Side-chain chemistry at the interface of a minibinder and a kinase-like protein

The site on this kinase-like protein posed a problem of mixed chemistry. Nonpolar side chains lay among charged groups and exposed backbone, so a binder had to cover an oily surface without stranding the polar atoms beside it. All structures and binding outcomes described here were computed, and none was measured experimentally.

The target sequence was: MPPTLHLPVGLPGSGKTTLARQLEQEHAALRLSPDEWMLPLFGAGDVDGKRDVLERQLLWGVAARALSLGVSVVLDYGLWSREERALYRERVRTLGVRAELHVLDVPLDELWRRLEERNRNLPPDTFPVTRAELEEWDGWFQRPDAAELAQWAELR

The starting binder, 93 residues long, was: SFREAARKFFEETEEELKEKFPDLSDEEIDEQLAIFFNNLLSAAETGDFDQFRDNFKRFLKKIFDLSDEEAEEIADIFFDIAEKYGLFEEARR

Predicted complex (target, then binder):
């Protein structure tokens, strides 16, 4: 099978990580999940700029090497920004490998219901999410439009 | 703490790899450390370490074009040093 870069896209609560783990198993892929790095390495309060460097530099080096040698990769990153998705689209073109964007566009009220339940039963390394934070993140999410989806379809 | 164990693990593993595998570049060592750490945290999240070593060796062979013997030797270095600093115990907390 040709190596493929898989890019699940969604807000917290969308099922992004569940999908990312399914893709990992299905393709024997390397799943890169910088969210799991942030608390152990950088502490709860230090995410400014360090996540971008980790994702765009160190982990991309790993991903590019893996893809070039026939190993599929899942970027469990969120990918809310059109500019960020365009960066990875260009990187995939440069490598000459396949890519698939997997959009999980869940309505805000359903996301809140899911996160409200999670907040009542938090895992050890998880912070509670407020409704106001989710609304802010929803406003940041630059959902792919038809033109962007067509560009991703060319890389399938 | 996990951060303190990880720091010691990174430093000693880097030194050992440079000594025993001088043909590995700094970038290759950093990437091997990143794969190990990424997979460690993923295993710790689920509590399932059953395939962690075998998956790490598979990525070493495929991503760094290493022989079975080379991948086993490098995995021994990573796992011995991780055990030395209690990294697995800290990751499980």
């Amino acid at each position: 099978m040709p190596p493929t870069l898989h890019l699940p896209v969604g807000l917290p609560g969308s099922g992004k990580t569940t999908l990312a783990r399914q893709l990992e198993q299905e393709h024997a892929a390397l799943r890169l999940s910088p969210d799991e790095w942030m608390l152990p390495l950088f502490g709860a309060g230090d995410v400014d700029g360090k996540r971008d460097v980790l994702e765009r530099q160190l982990l991309w080096g790993v991903a590019a090497r893996a893809l070039s040698l026939g190993v599929s990769v899942v970027l469990d990153y969120g990918l809310w920004s059109r500019e960020e998705r365009a960066l990875y689209r260009e990187r995939v073109r440069t490598l000459g490998v396949r890519a698939e964007l997997h959009v999980l566009d869940v309505p805000l009220d359903e996301l809140w219901r899911r996160l409200e339940e999670r907040n009542r039963n938090l895992p050890p390394d998880t912070f509670p999410v407020t409704r106001a934070e989710l609304e802010e993140w929803d406003g940041w999410f630059q959902r792919p439009d038809a033109a962007e989806l067509a560009q991703w379809a060319e890389l399938r | 703490s996990f951060r303190e164990a990880a720091r010691k693990f990174f430093e000693e593993t880097e030194e050992e790899l440079k000594e025993k595998f001088p043909d590995l570049s700094d970038e290759e060592i950093d990437e091997q450390l990143a794969i190990f750490f990424n997979n460690l945290l993923s295993a710790a999240e689920t509590g399932d370490f059953d395939q962690f070593r075998d998956n790490f060796k598979r990525f070493l062979k495929k991503i760094f074009d290493l022989s079975d013997e080379e991948a086993e030797e490098i995995a021994d270095i990573f796992f011995d040093i991780a055990e030395k600093y209690g990294l697995f115990e800290e990751a499980r907390r």

The first design carried F10W in the binder's first helix, where Phe10 only grazed the target's Leu41. The mutation was predicted to improve binding greatly and was kept. Trp10 made only a glancing contact of its own, with the target's Leu58, so the contacts did not explain the size of the gain.

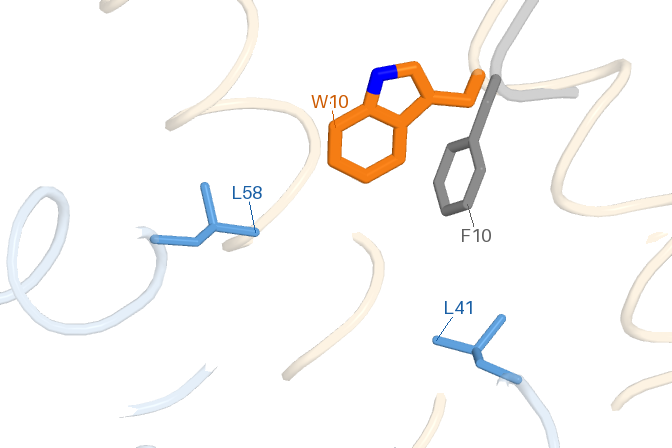
F10W near the target's Leu41 and Leu58, with the old side chain gray, the new one orange and target residues blue. Each close-up shows one of several predicted models, with close polar atoms joined by dashes; the text follows the consensus of the predictions, so the two can differ.

In the second helix, E45L replaced a glutamate that lay close to the like charge of the target's Glu36. Predicted binding was severely impaired, and Glu45 stayed. No reliable bound arrangement emerged. Leucine removed the repulsion, but probably put a nonpolar group where polar neighbors needed water or a hydrogen-bonding partner.

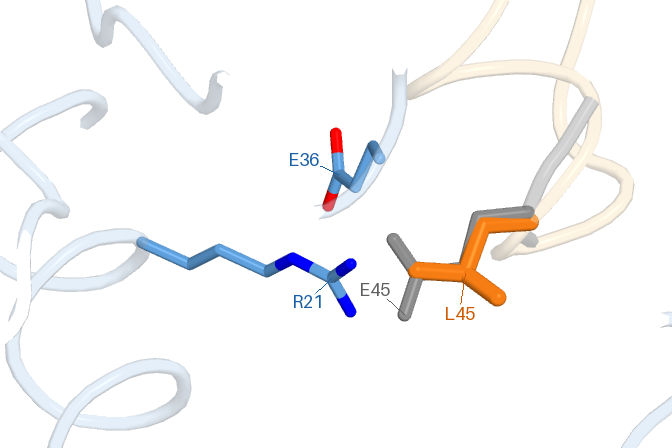
E45L with the target's Arg21 and Glu36.

E31L and L41F were made together in the same helix. The binder's Glu31 had rested on the target's Gly61 and Val62 and formed a salt bridge with Arg65, while its Leu41 lay against the target's Glu36, Trp37 and Pro40. The pair was predicted to impair binding heavily and was discarded. The complex could not be modelled with confidence. Loss of the salt bridge, crowding by the ring, or both could have been responsible.

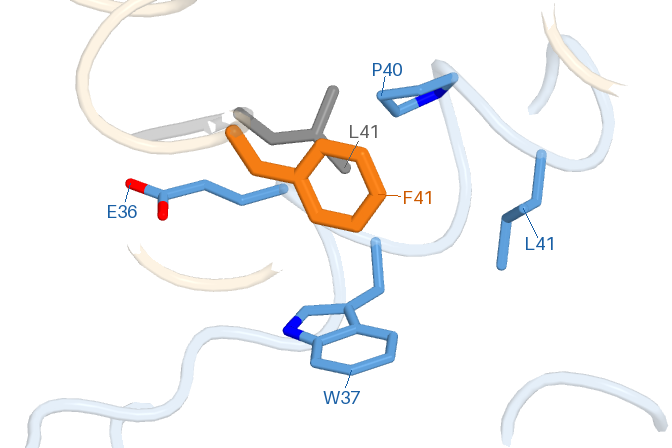
L41F with the target's Glu36, Trp37, Pro40 and Leu41.

E45Q returned to the glutamate beside the target's Glu36. This mutation was predicted to improve binding, and it joined Trp10 in the best design so far. Gln45 packed against Glu36. An amide presumably relieved the repulsion while retaining the capacity for hydrogen bonding that leucine lacked.

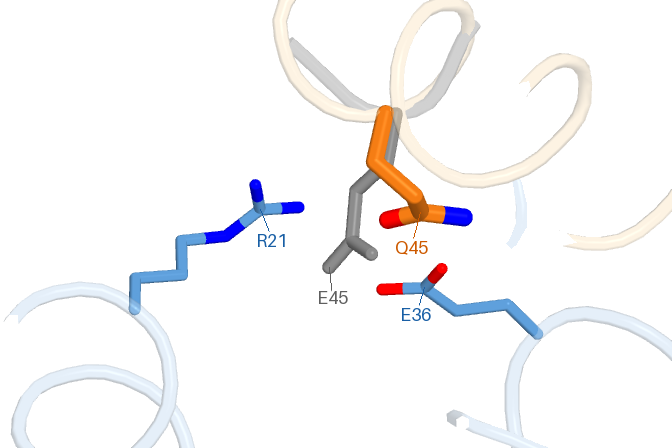
E45Q with the target's Arg21 and Glu36.

In the third helix, R58N shortened an arginine that donated a hydrogen bond to the backbone of the target's Ala28. Predicted binding was essentially unchanged, and Arg58 remained. Asn58 had no persistent contact with the target, which suggested that the original bond contributed little.

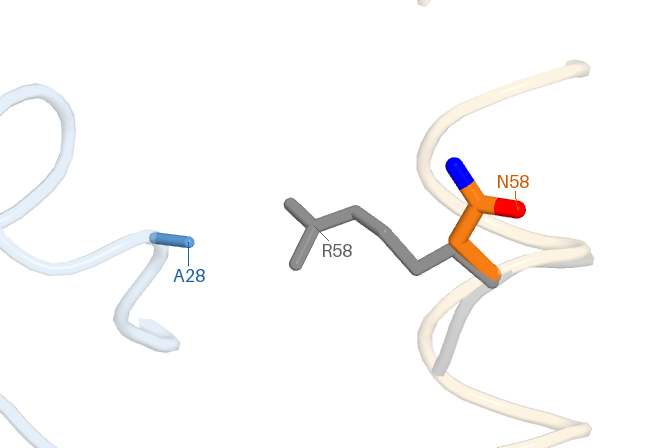
R58N with the target's Ala28.

F59N changed the neighboring phenylalanine, whose ring covered the target's Ala29, Leu30 and Val71. A large impairment of binding was predicted, and the mutation was dropped. The binder had no dependable placement on the target. A small amide was probably unable to replace the ring's broad nonpolar surface.

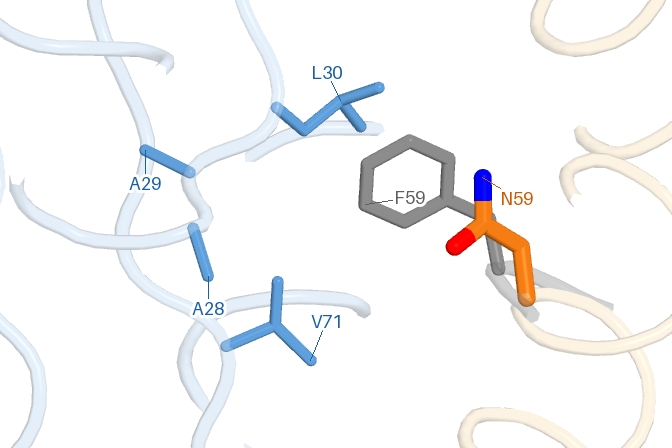
F59N with the target's Ala28, Ala29, Leu30 and Val71.

N38Y altered a second-helix asparagine that hydrogen-bonded to the backbone of the target's Arg31 and Ser33 and packed against Leu32 and Trp37. It was predicted to impair binding severely, so Asn38 was retained. No convincing complex was obtained. The compact amide could both donate and accept hydrogen bonds at the edge of a target strand, a geometry that bulky tyrosine was unlikely to reproduce.

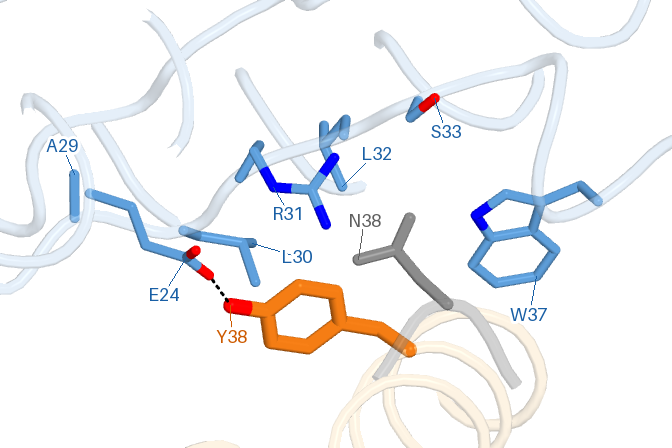
N38Y with the target's Glu24, Ala29, Leu30, Arg31, Leu32, Ser33 and Trp37.

Near the binder's amino terminus, R3Y replaced an arginine that lay against the target's Leu41 and hydrogen-bonded to its backbone. Binding was predicted to be impaired, and the arginine stayed. Tyr3 merely brushed the target's Pro40 and Leu41, although the binder's Ile35 gained contact with the target's Leu30. The rigid ring probably could not follow the surface as the flexible arginine had.

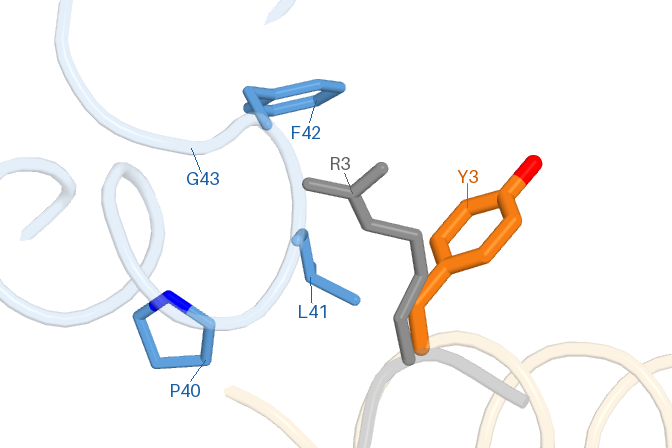
R3Y with the target's Pro40, Leu41, Phe42 and Gly43.

I35S removed a branched side chain in the second helix that packed against the target's Val62. The prediction was for greatly impaired binding, and Ile35 was kept. The variant could not be placed with confidence. Serine likely left a gap and brought a hydroxyl to a nonpolar surface.

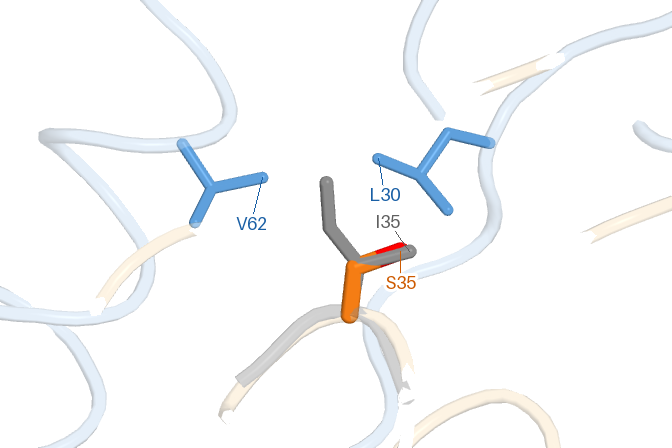
I35S, laid onto the earlier design's pose, with the target's Leu30 and Val62.

K62M exchanged a third-helix lysine that rested on the target's Val71. This design was predicted to impair binding and was set aside. Met62 touched the same valine, so the contacts offered no explanation, although the lysine's charge may have suited a partly exposed position.

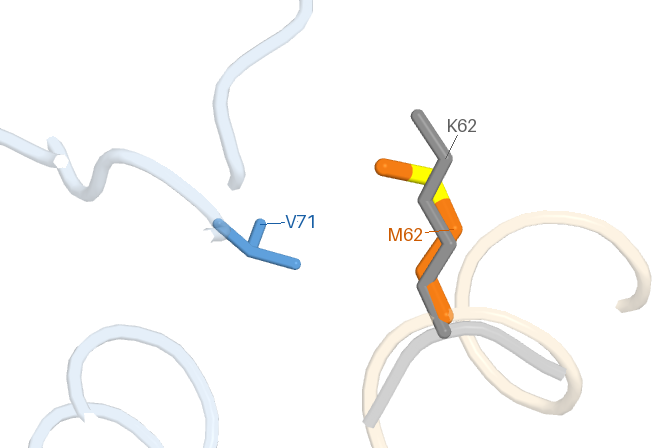
K62M with the target's Val71.

F64M replaced a ring in the same helix that packed against the target's Arg65. Predicted binding was sharply impaired, and Phe64 remained. Met64 still reached Arg65, but the binder's Arg3 lost its hydrogen bond to the target's Leu41, and binder residues Ile35 and Asn38 lost their packing on the target's Val62 and Leu32, respectively. These scattered losses suggested that the ring helped to hold the binder's helices in position.

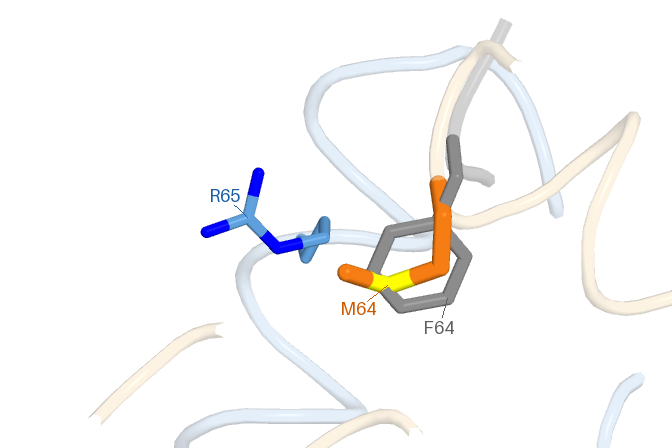
F64M with the target's Arg65.

N39L and R93Q were introduced together. Asn39, in the second helix, had only skimmed the target's Leu30, and the terminal Arg93 had made a similarly faint contact with the target's Asp125. The pair was predicted to improve binding, and both mutations entered the best design so far. Leu39 still only skimmed Leu30, while Gln93 had no lasting target contact. Leucine might have favored the helix or suited its nonpolar neighbor, but the contacts did not explain the gain, and neither mutation could be credited alone.

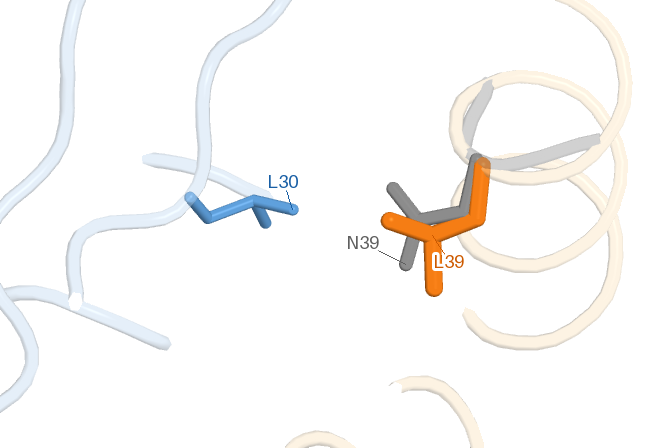
N39L with the target's Leu30.

I63L rearranged the branching of a third-helix side chain that lay on the target's Arg65 and Ala66. It left predicted binding about the same and was not adopted. Leu63 kept those contacts, reached the target's Val71 and formed a backbone hydrogen bond to Arg65, while the binder's Glu28 stopped packing on that arginine. The gains and the loss may have offset each other.

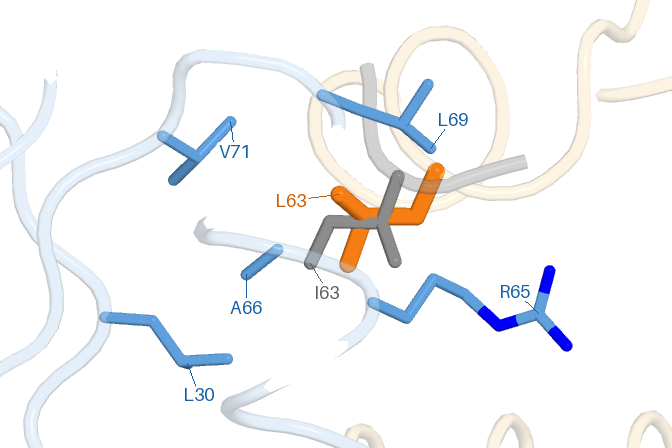
I63L with the target's Leu30, Arg65, Ala66, Leu69 and Val71.

I63F put an aromatic ring in place of the same isoleucine, against the target's Arg65 and Ala66. Binding was predicted to be greatly impaired, so Ile63 stayed. Phe63 made the contacts seen with leucine and also reached the target's Leu30 and Leu69. However, the binder's Glu28 again lost its packing on Arg65, and its Phe59 came away from the target's Ala29 and Val71. The larger ring apparently gained its contacts by displacing an important neighbor.

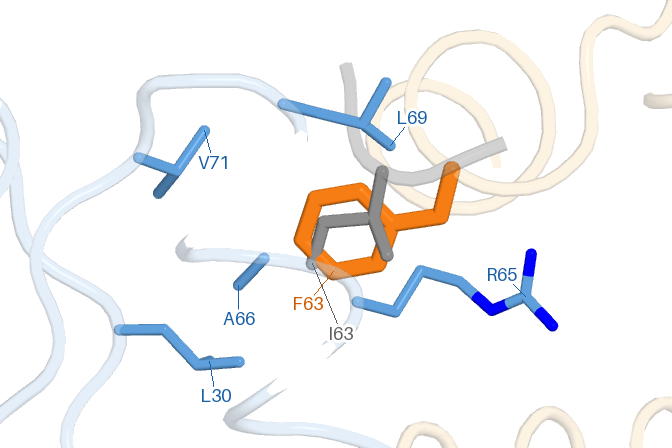
I63F with the target's Leu30, Arg65, Ala66, Leu69 and Val71.

Q45N shortened the glutamine that packed on the target's Glu36 and, in the best design so far, hydrogen-bonded to the backbone of the target's Pro124. No appreciable change in binding was predicted, and Gln45 was retained. Asn45 kept the Glu36 contact without the hydrogen bond. Taken with the glutamate and leucine results, this suggested that neutral polarity mattered more here than reach.

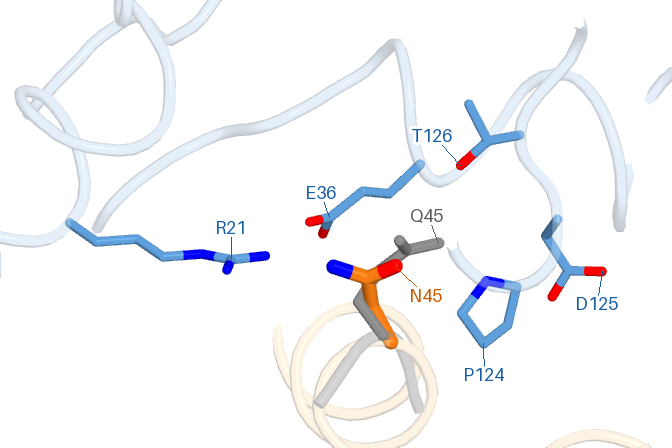
Q45N with the target's Arg21, Glu36, Pro124, Asp125 and Thr126.

E31Q and S42T were combined in the second helix. Glu31 had packed on the target's Gly61 and Val62 and paired with Arg65, while Ser42 had hydrogen-bonded to the target's Arg31. Together they were predicted to impair binding, and neither was kept. Gln31 preserved the packing without the salt bridge, and Thr42 bonded to both Arg31 and Glu36 of the target. The lost charge pair was a plausible cause, as with E31L, but neither mutation was tested alone.

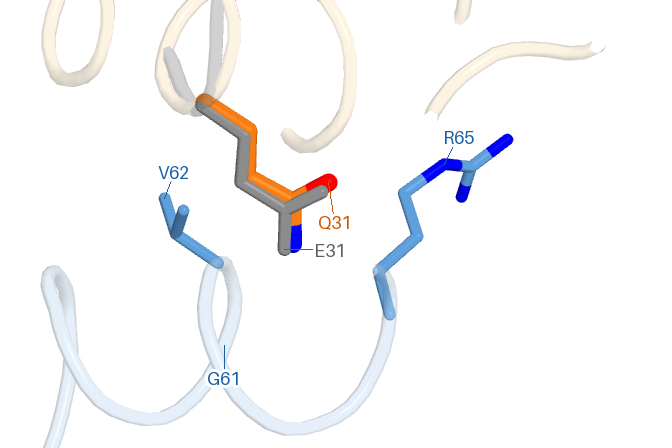
E31Q with the target's Gly61, Val62 and Arg65.

S42R and R58H replaced the binder residues that hydrogen-bonded to the target's Arg31 and to the backbone of its Ala28, respectively. The combination was predicted to impair binding severely and was rejected. Arg42 formed a salt bridge with the target's Glu24 but sat near the positive Arg31, and His58 had no stable contact. The binder's Asn38 lost its hold on the target's Ser33 and Trp37, and the binder's Leu41 left Glu36. Because R58N had been tolerated, the bulk and charge of Arg42 were the likelier cause, although this remained an inference.

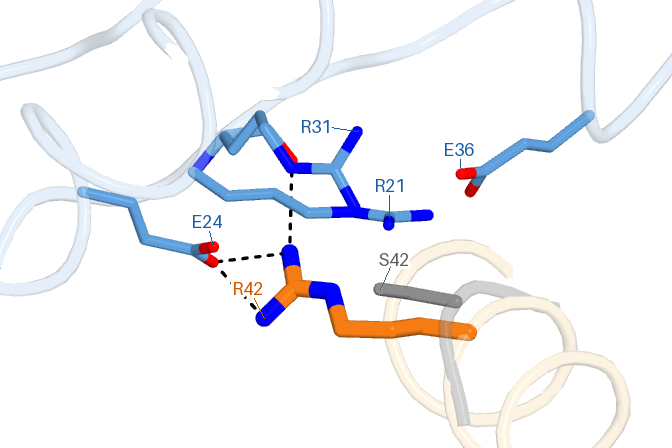
S42R with the target's Arg21, Glu24, Arg31 and Glu36.

The best design overall carried F10W, N39L, E45Q and R93Q. Its interface was modelled with confidence, and its predicted binding was greatly improved over the start.

Its sequence was: SFREAARKFWEETEEELKEKFPDLSDEEIDEQLAIFFNLLLSAAQTGDFDQFRDNFKRFLKKIFDLSDEEAEEIADIFFDIAEKYGLFEEARQ

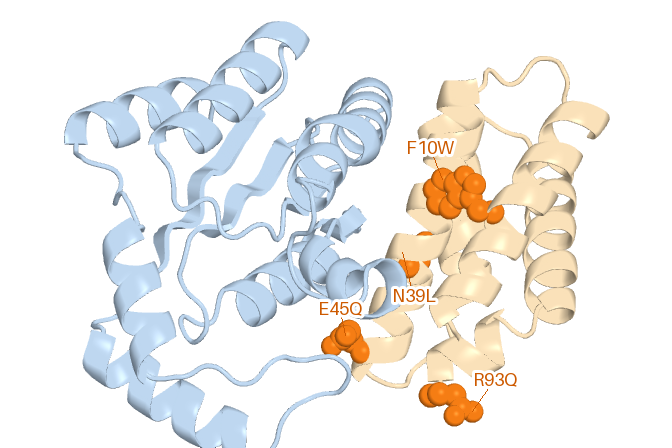
The final complex, with the target pale blue, the binder pale orange and side chains that differ from the start as orange spheres.

The predictions favored a nonpolar core of carefully sized side chains. On the binder, this meant Ile35 against the target's Val62, Phe59 over Ala29, Leu30 and Val71, Phe64 against Arg65, and isoleucine or leucine at position 63. Tryptophan was preferred at binder position 10, and Leu39 and Gln93 were favored as a pair, for reasons the contacts left open.

Among the binder's polar residues, the predictions favored Asn38 against the target's strand backbone, a neutral amide at position 45 beside the target's Glu36, and retention of Arg3 and Lys62, while position 58 tolerated asparagine. Paired mutations gave more tentative support to Glu31 opposite the target's Arg65, a small hydroxyl at position 42 beside the target's Arg31, and leucine at position 41. The predictions disfavored small polar residues at binder positions 35 and 59, rings at 3, 38 and 63, methionine at 62 and 64, and either an acid or leucine at 45.